Changing a minibinder against a gammaproteobacterial cytochrome c

The target was cytochrome c from Gammaproteobacteria: MTHSFFRTVIITLMLSPGAFAAEPAQTGNAHDARQAIVLDSEERAVVLTEMRIFLQSVQQVTEGISNDDMDRVATAARQSGRNAQGAMPASLPGKLPVAFKKLGFDTHAKFDALALDAEQLGDGGHALEQLGQLLNNCVTCHAAFRFEVSAGEHPDAAR

The starting minibinder was: QKITLEEFAKKEVKQDLPDEDPDDLDDDEAEFYVSMYIAVSGASPEDEEEYAEEFKRLFRKYVNQ

Predicted starting complex, target first:
């Protein structure tokens, strides 16, 4: 005698529907230990424009060294020297940490030194060494600082 | 707005350098602050050496008040 049993599957899905899937645990800067520099949009754009010009100068210096074109190296380095520093809002220096400002100044000075030595010595190996020392400033600054844009309005630049 | 060198020096020295030795501002630091002053104020770069010497004087004035 064979007994056949129907399998009855009762699926009760009424358990714990109330919790929604994970929200992102942290937004913004929870995983970024760098020092925040709070700027308005115009102040941040001035600094970021300088950063793009630095990167362009680094690329052009690197290419010039690779091609043994030391006149191009000198021209590219001068592009980011001290005399190439543009105008800035009067409110900006007071918002930058002193270490940030000193790294920026030293970077411009190192570009000038690279340009001068490229003109006077024409030595690609020496220029590459100076570029490596200059890039330490880039690494140090980018490891230490980040920007945040101030909410609502930029600092009052009026009289 | 045209900030004077003295107004700039007072603000930046108090912010950045309040505990420094009055005699320890070297030429590179003076050049640093003057380059910022020129960028903020539109002052003539050809006067940079004069501004650097004046900034050193202003630093001594404001670093210890």
């Amino acid at each position: 005698m064979t007994h056949s049993f129907f399998r009855t599957v009762i699926i009760t899905l009424m358990l714990s529907p109330g919790a929604f899937a994970a929200e992102p645990a942290q937004t913004g800067n929870a995983h970024d230990a760098r020092q925040a520099i709070v700027l308005d949009s115009e102040e941040r754009a001035v600094v970021l424009t300088e950063m793009r010009i630095f990167l362009q100068s680094v690329q052009q210096v690197t290419e010039g060294i690779s091609n043994d074109d030391m006149d191009r190296v000198a021209t590219a380095a001068r592009q980011s020297g001290r005399n190439a520093q543009g105008a800035m809002p009067a409110s900006l220096p007071g918002k930058l940490p002193v270490a940030f400002k000193k790294l920026g100044f030293d970077t411009h000075a190192k570009f000038d030194a690279l340009a001068l030595d490229a003109e006077q010595l024409g030595d690609g190996g020496h220029a590459l060494e100076q570029l490596g020392q200059l890039l330490n400033n880039c690494v140090t600054c980018h490891a230490a600082f980040r920007f945040e844009v101030s909410a609502g309005e930029h600092p009052d630049a009026a009289r | 707005q045209k900030i004077t060198l003295e107004e700039f020096a007072k603000k930046e020295v108090k912010q950045d350098l309040p505990d420094e030795d009055p005699d320890d501002l070297d030429d590179d630091e003076a050049e640093f602050y003057v380059s910022m002053y020129i960028a903020v104020s539109g002052a003539s770069p050809e006067d940079e050496e004069e501004y650097a010497e004046e900034f050193k004087r202003l630093f001594r004035k404001y670093v210890n008040q």

All structures and all shifts in binding described here came from computation, not from experiment.

The first variant, S35G/A39M/V40F, ranked worse than the starting design. Binder A39 had rested against target M88 and shared a backbone hydrogen bond with it. The pose shifted, M39 met target H108 instead, and F40 kept target M88 and P93 but lost A90. Binder Q15 also lost its hydrogen bond to the target G94 backbone. The larger side chains may have displaced the binder, though no single change could be blamed.

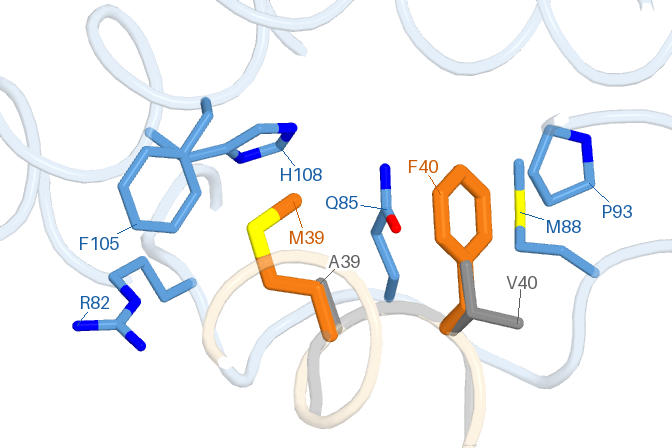
V40F and A39M near target M88, P93 and H108, with the old binder laid onto the new pose; old side chains are gray, new ones orange and target residues blue. The close-ups each come from a single predicted structure, whose polar contacts are dashed; a bond that most other predictions lack is treated as absent in the text.

With E31W, predicted affinity rose, and this variant became the reference. The glutamate, in the binder's second helix, had only grazed target R82 and F105, whereas tryptophan packed against both. A broad aromatic ring suits a phenylalanine and the flat end of an arginine, so the added contact probably explained the gain.

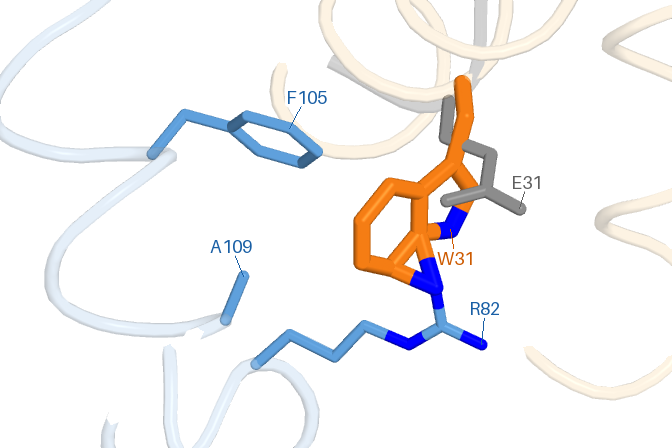
E31W beside target R82, F105 and A109.

F32M outperformed that reference in silico and was carried forward. Both side chains lay against target K101, K102 and F105, and binder E29 now also leaned on K102. Flexible methionine may have fitted the lysines' hydrocarbon stems better than a rigid ring, but the contacts alone said little about why.

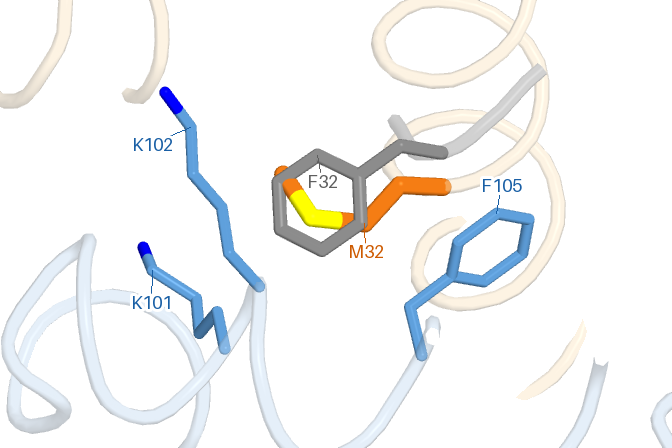
F32M with target K101, K102 and F105.

E12I/A39F/V40E was predicted to be severely damaging, and no reliable complex emerged. In the reference, binder E12 formed a salt bridge with target K101, A39 sat against target M88, and V40 covered target M88, P89, A90 and P93. Putting a charge on that nonpolar patch was one plausible cause, alongside the removed salt bridge and the extra bulk at 39.

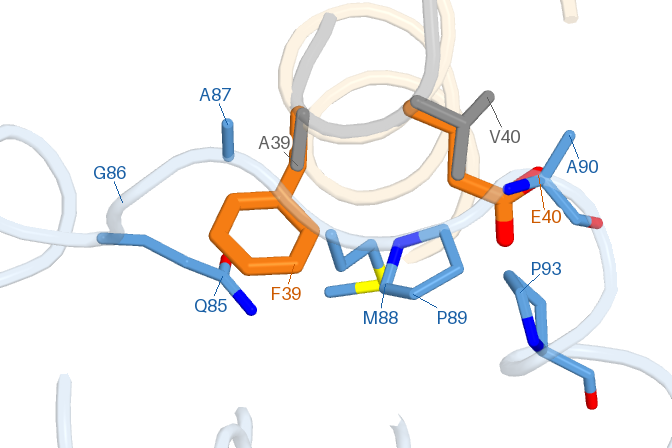
A39F and V40E near target M88, P89, A90 and P93, with the variant laid onto the earlier pose.

F8T/E12D/D28M also ranked far worse, with no trustworthy placement on the target. F8 and E12, in the binder's first helix, had both rested on target P93, while D28 had hardly reached target F105. Shortening the first two may have removed support around the proline and left target K101 harder to reach.

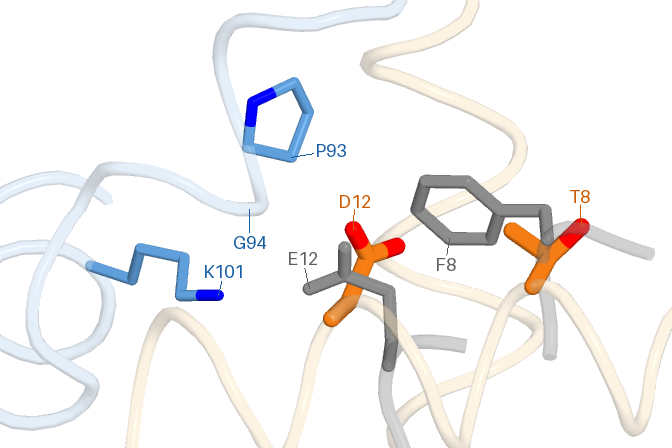
E12D and F8T near target P93, G94 and K101, with the variant laid onto the earlier pose.

Predicted affinity fell sharply with M32Q/V40L/E48Y. Binder Q32 retained target F105 but lost both lysines, and L40 kept target A90 and P93 but left M88 and P89. In the binder's third helix, Y48 made no lasting contact where the glutamate had paired with target R82. All three sites lost interactions, so the cost may have been shared.

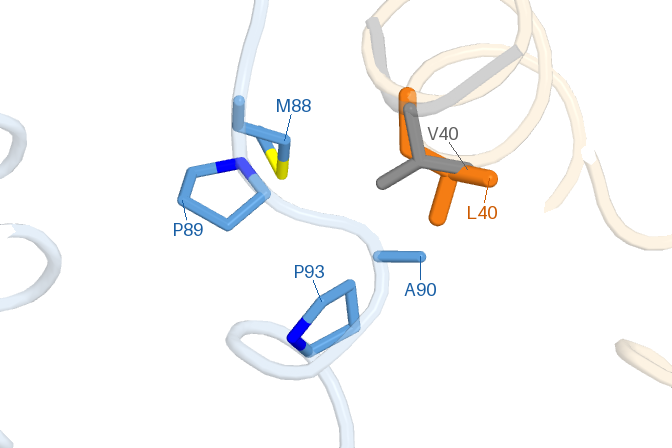
V40L with target M88, P89, A90 and P93.

Q15H/M32F/A39M underperformed in silico. Binder H15 preserved the hydrogen bond to the target G94 backbone, and F32 and M39 kept their predecessors' partners, although binder E29 stopped packing against target K102. Since methionine had already ranked above phenylalanine at 32, the reversal probably contributed.

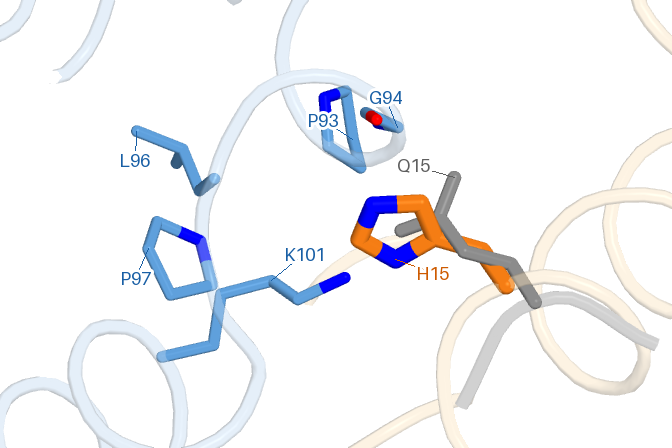
Q15H near target P93, G94, L96 and K101.

E12D/D16E/S35L was predicted to diminish binding greatly. Binder D12 lost target P93 and the K101 salt bridge, only brushing G94. E16 still paired with K101 but left target V98, and binder Q15 came away from G94. Although L35 gained contact with target R82 and F105, the first helix had loosened, suggesting that keeping the charges was not enough when side-chain lengths changed.

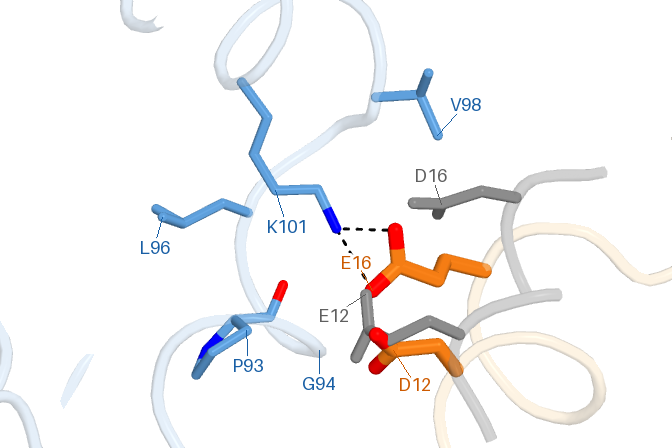
D16E and E12D near target P93, G94, V98 and K101.

K11L/M32L/M36Q ranked worse. Binder K11 had only skimmed target A90 and G94, and leucine made no consistent contact. L32 still met target K101, K102 and F105, and Q36 still met P93 and K101. The nearly unchanged contacts did not explain the decline, though a polar amide may have suited the proline less well than methionine.

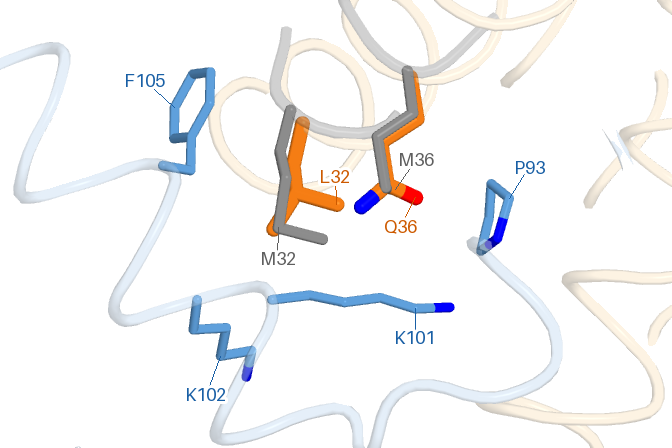
M32L and M36Q with target P93, K101, K102 and F105.

Predicted affinity also dropped with Q15V/D16K/M32A. Binder V15 could not hydrogen-bond to target G94 through its side chain, and A32 no longer reached target F105. K16 lost target V98 and the K101 salt bridge, as expected when an acid facing lysine turns positive. Binder D26 took over the target K102 salt bridge from E29, which now touched V98, and binder K11 bonded to the target A90 backbone, but these gains apparently fell short.

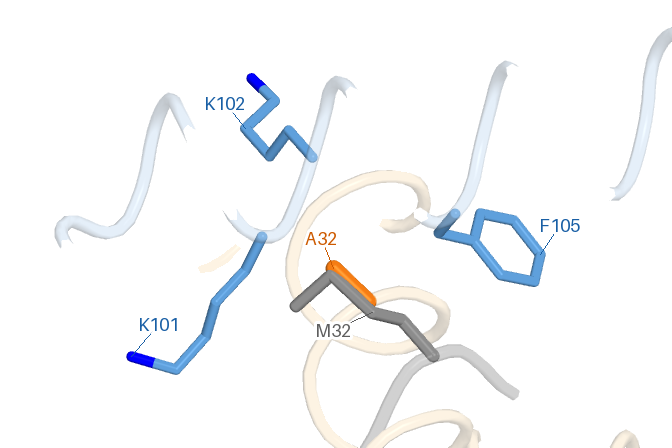
M32A with target K101, K102 and F105.

D28E was predicted to be tolerated, ranking about level, and was not kept. The aspartate had scarcely touched target F105, while the longer glutamate approached the like charge of target D106. Binder S35 gained contact with F105, so small effects may have cancelled.

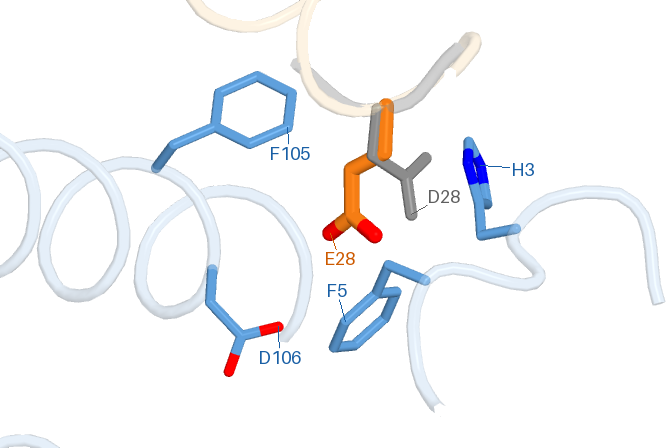
D28E near target F105 and D106, with the old binder laid onto the new pose.

E29D/A39Q/V40A was predicted to be advantageous and became the reference. Binder D29 kept the salt bridge to target K102, though not the packing. Q39 preserved the backbone hydrogen bond and contact with target M88 while extending to Q85, which also hydrogen-bonded to binder S35. A40 only brushed the patch that valine had covered. The new contacts with Q85 may have outweighed that loss, but the changes were not tested separately.

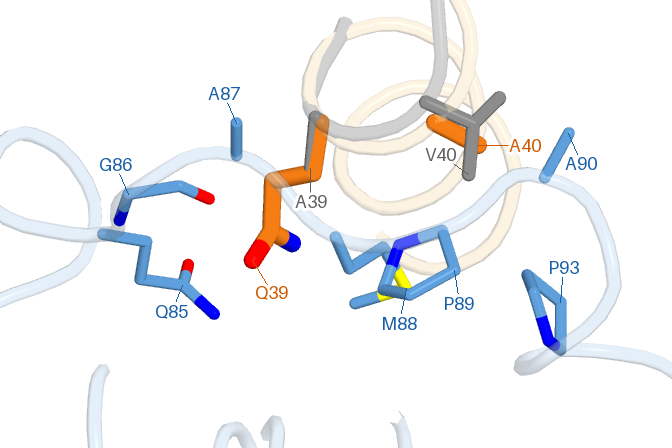
A39Q and V40A along target Q85, M88, P89, A90 and P93.

Q39Y underperformed the new reference in silico. Tyrosine kept the glutamine's contacts with target Q85 and M88 and added a hydrogen bond to the target R82 backbone, and binder A40 now packed against M88. However, binder S35 lost its bond to Q85. The ring may have disturbed that polar arrangement, and the extra contacts brought no net benefit.

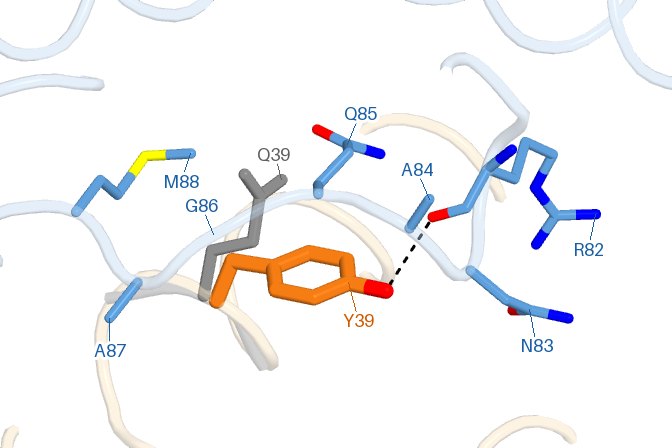
Q39Y near target R82, Q85 and M88.

Q39F likewise lowered predicted affinity. The ring kept target Q85 and M88, binder A40 again settled against M88, and the bond between binder S35 and Q85 again disappeared. Together, these two single changes suggested that this target loop preferred a flexible amide to an aromatic ring.

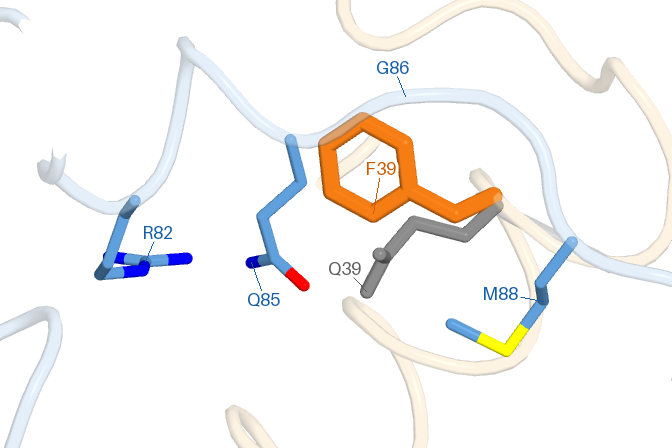
Q39F near target R82, Q85 and M88, with the old binder laid onto the new pose.

D16M/S35Q/A40W ranked far worse and yielded no dependable pose. It removed the acid that paired with target K101, replaced the serine bonded to target Q85, and put tryptophan where alanine had lightly touched the target's M88 to P93 stretch. Crowding at 40 and the missing salt bridge were both plausible causes.

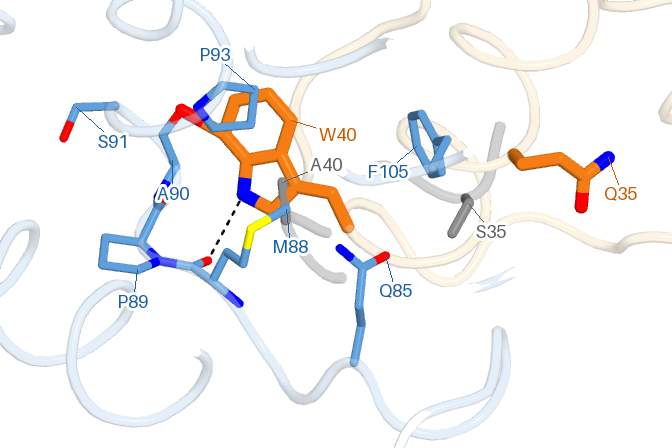
A40W and S35Q near target Q85, M88, P93 and F105, with the variant laid onto the earlier pose.

D29S left predicted affinity essentially unchanged, and the reference stayed. Serine gave up the salt bridge to target K102 and made only glancing contact with it. That ion pair therefore seemed to contribute little, as is common when water competes for surface charges.

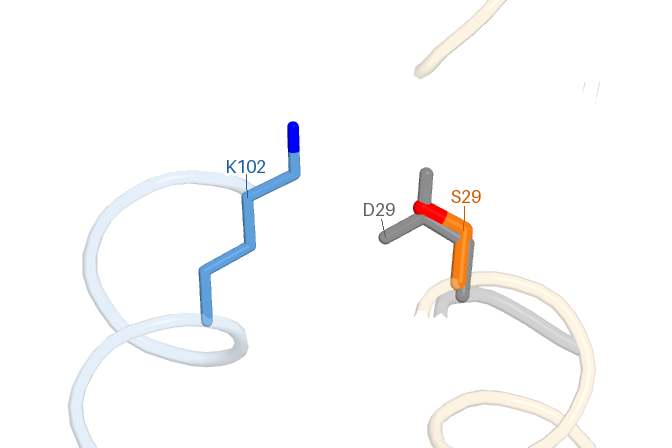
D29S beside target K102.

Q15N/M32I/S35H was predicted to diminish binding. Binder Q15 had hydrogen-bonded to the backbone of target G94 and L96, but the shorter asparagine barely reached G94. I32 kept methionine's partners, and H35 traded target Q85 for R82 and F105. Binder Q39 gained a bond to the target G86 backbone and A40 met target A90, but these may not have made up for the lost hydrogen bonds.

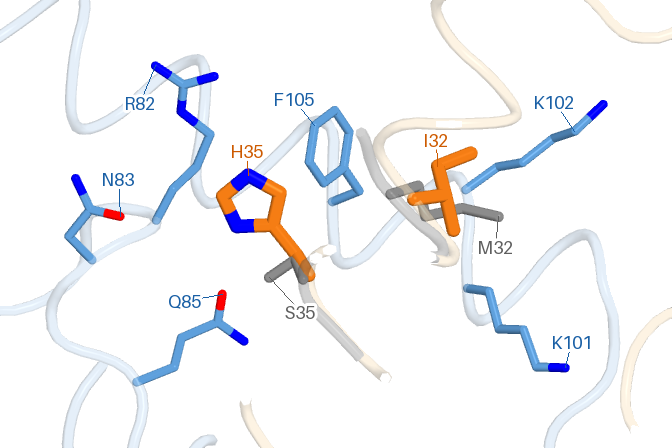
M32I and S35H near target R82, Q85, K101, K102 and F105.

E12M/S35F/P45K was predicted to boost binding and became the reference. Binder M12 stayed against target P93 but gave up the K101 salt bridge and a hydrogen bond to the G94 backbone. F35 exchanged the bond to target Q85 for packing against R82 and F105. In a binder loop, K45 touched and hydrogen-bonded to target N83, where proline had made no stable contact, and binder Q39 bonded to the target G86 backbone. No change could be credited alone, but the E12 salt bridge and S35 hydrogen bond were both dispensable in this combination.

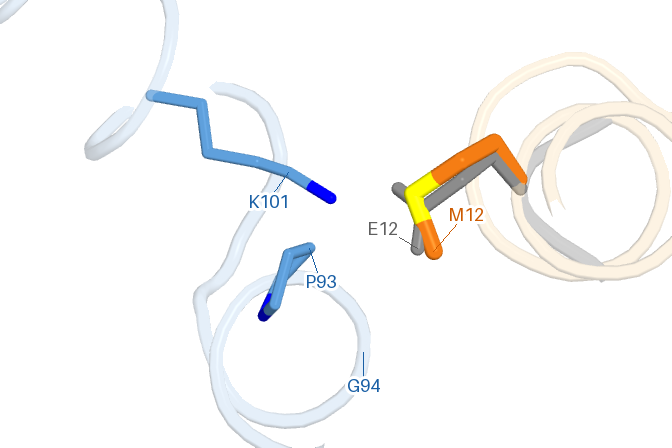
E12M near target P93, G94 and K101.

That variant was the best overall, ranking far above the start with a confidently predicted interface. It carried E12M/E29D/W at 31 in place of glutamate, together with F32M/S35F/A39Q/V40A/P45K: QKITLEEFAKKMVKQDLPDEDPDDLDDDDAWMYVFMYIQASGASKEDEEEYAEEFKRLFRKYVNQ

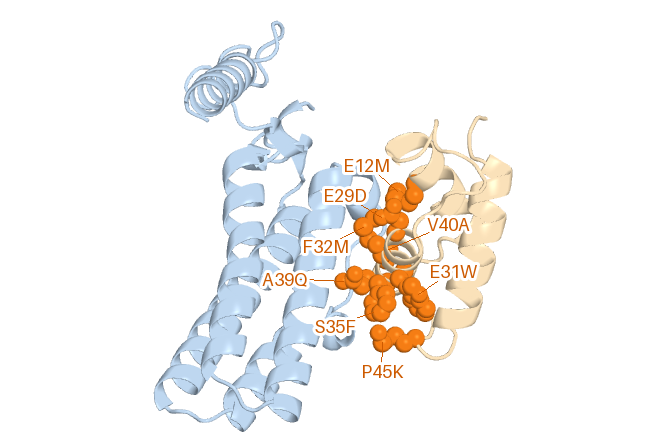
The whole final complex, with the target pale blue, the binder pale orange and side chains that differ from the start as orange spheres.

The predictions favored a binder that covered target F105 and its neighbors with large nonpolar side chains. The clearest evidence was for tryptophan at binder position 31 and methionine at 32, each advantageous as a single change. Phenylalanine at 35 reached target R82 and F105 in the best design, although leucine and histidine made similar contacts in variants that ranked worse. Binder F8, M12 and M36 supplied nonpolar cover for target P93.

Among polar residues, the predictions favored keeping binder D16 paired with target K101 and Q15 against target G94, though neither was changed alone. Glutamine at 39 suited the target's Q85 to M88 loop, where it also kept the backbone hydrogen bond, and lysine at 45 added contact with target N83. Positions 28 and 29 tolerated the changes tried.

The clearest thing to avoid was an aromatic ring in place of Q39. Bulky or charged residues at 40, aspartate at 12 and loss of the acid at 16 appeared only in variants that ranked worse, but always alongside other changes, so those warnings were less certain.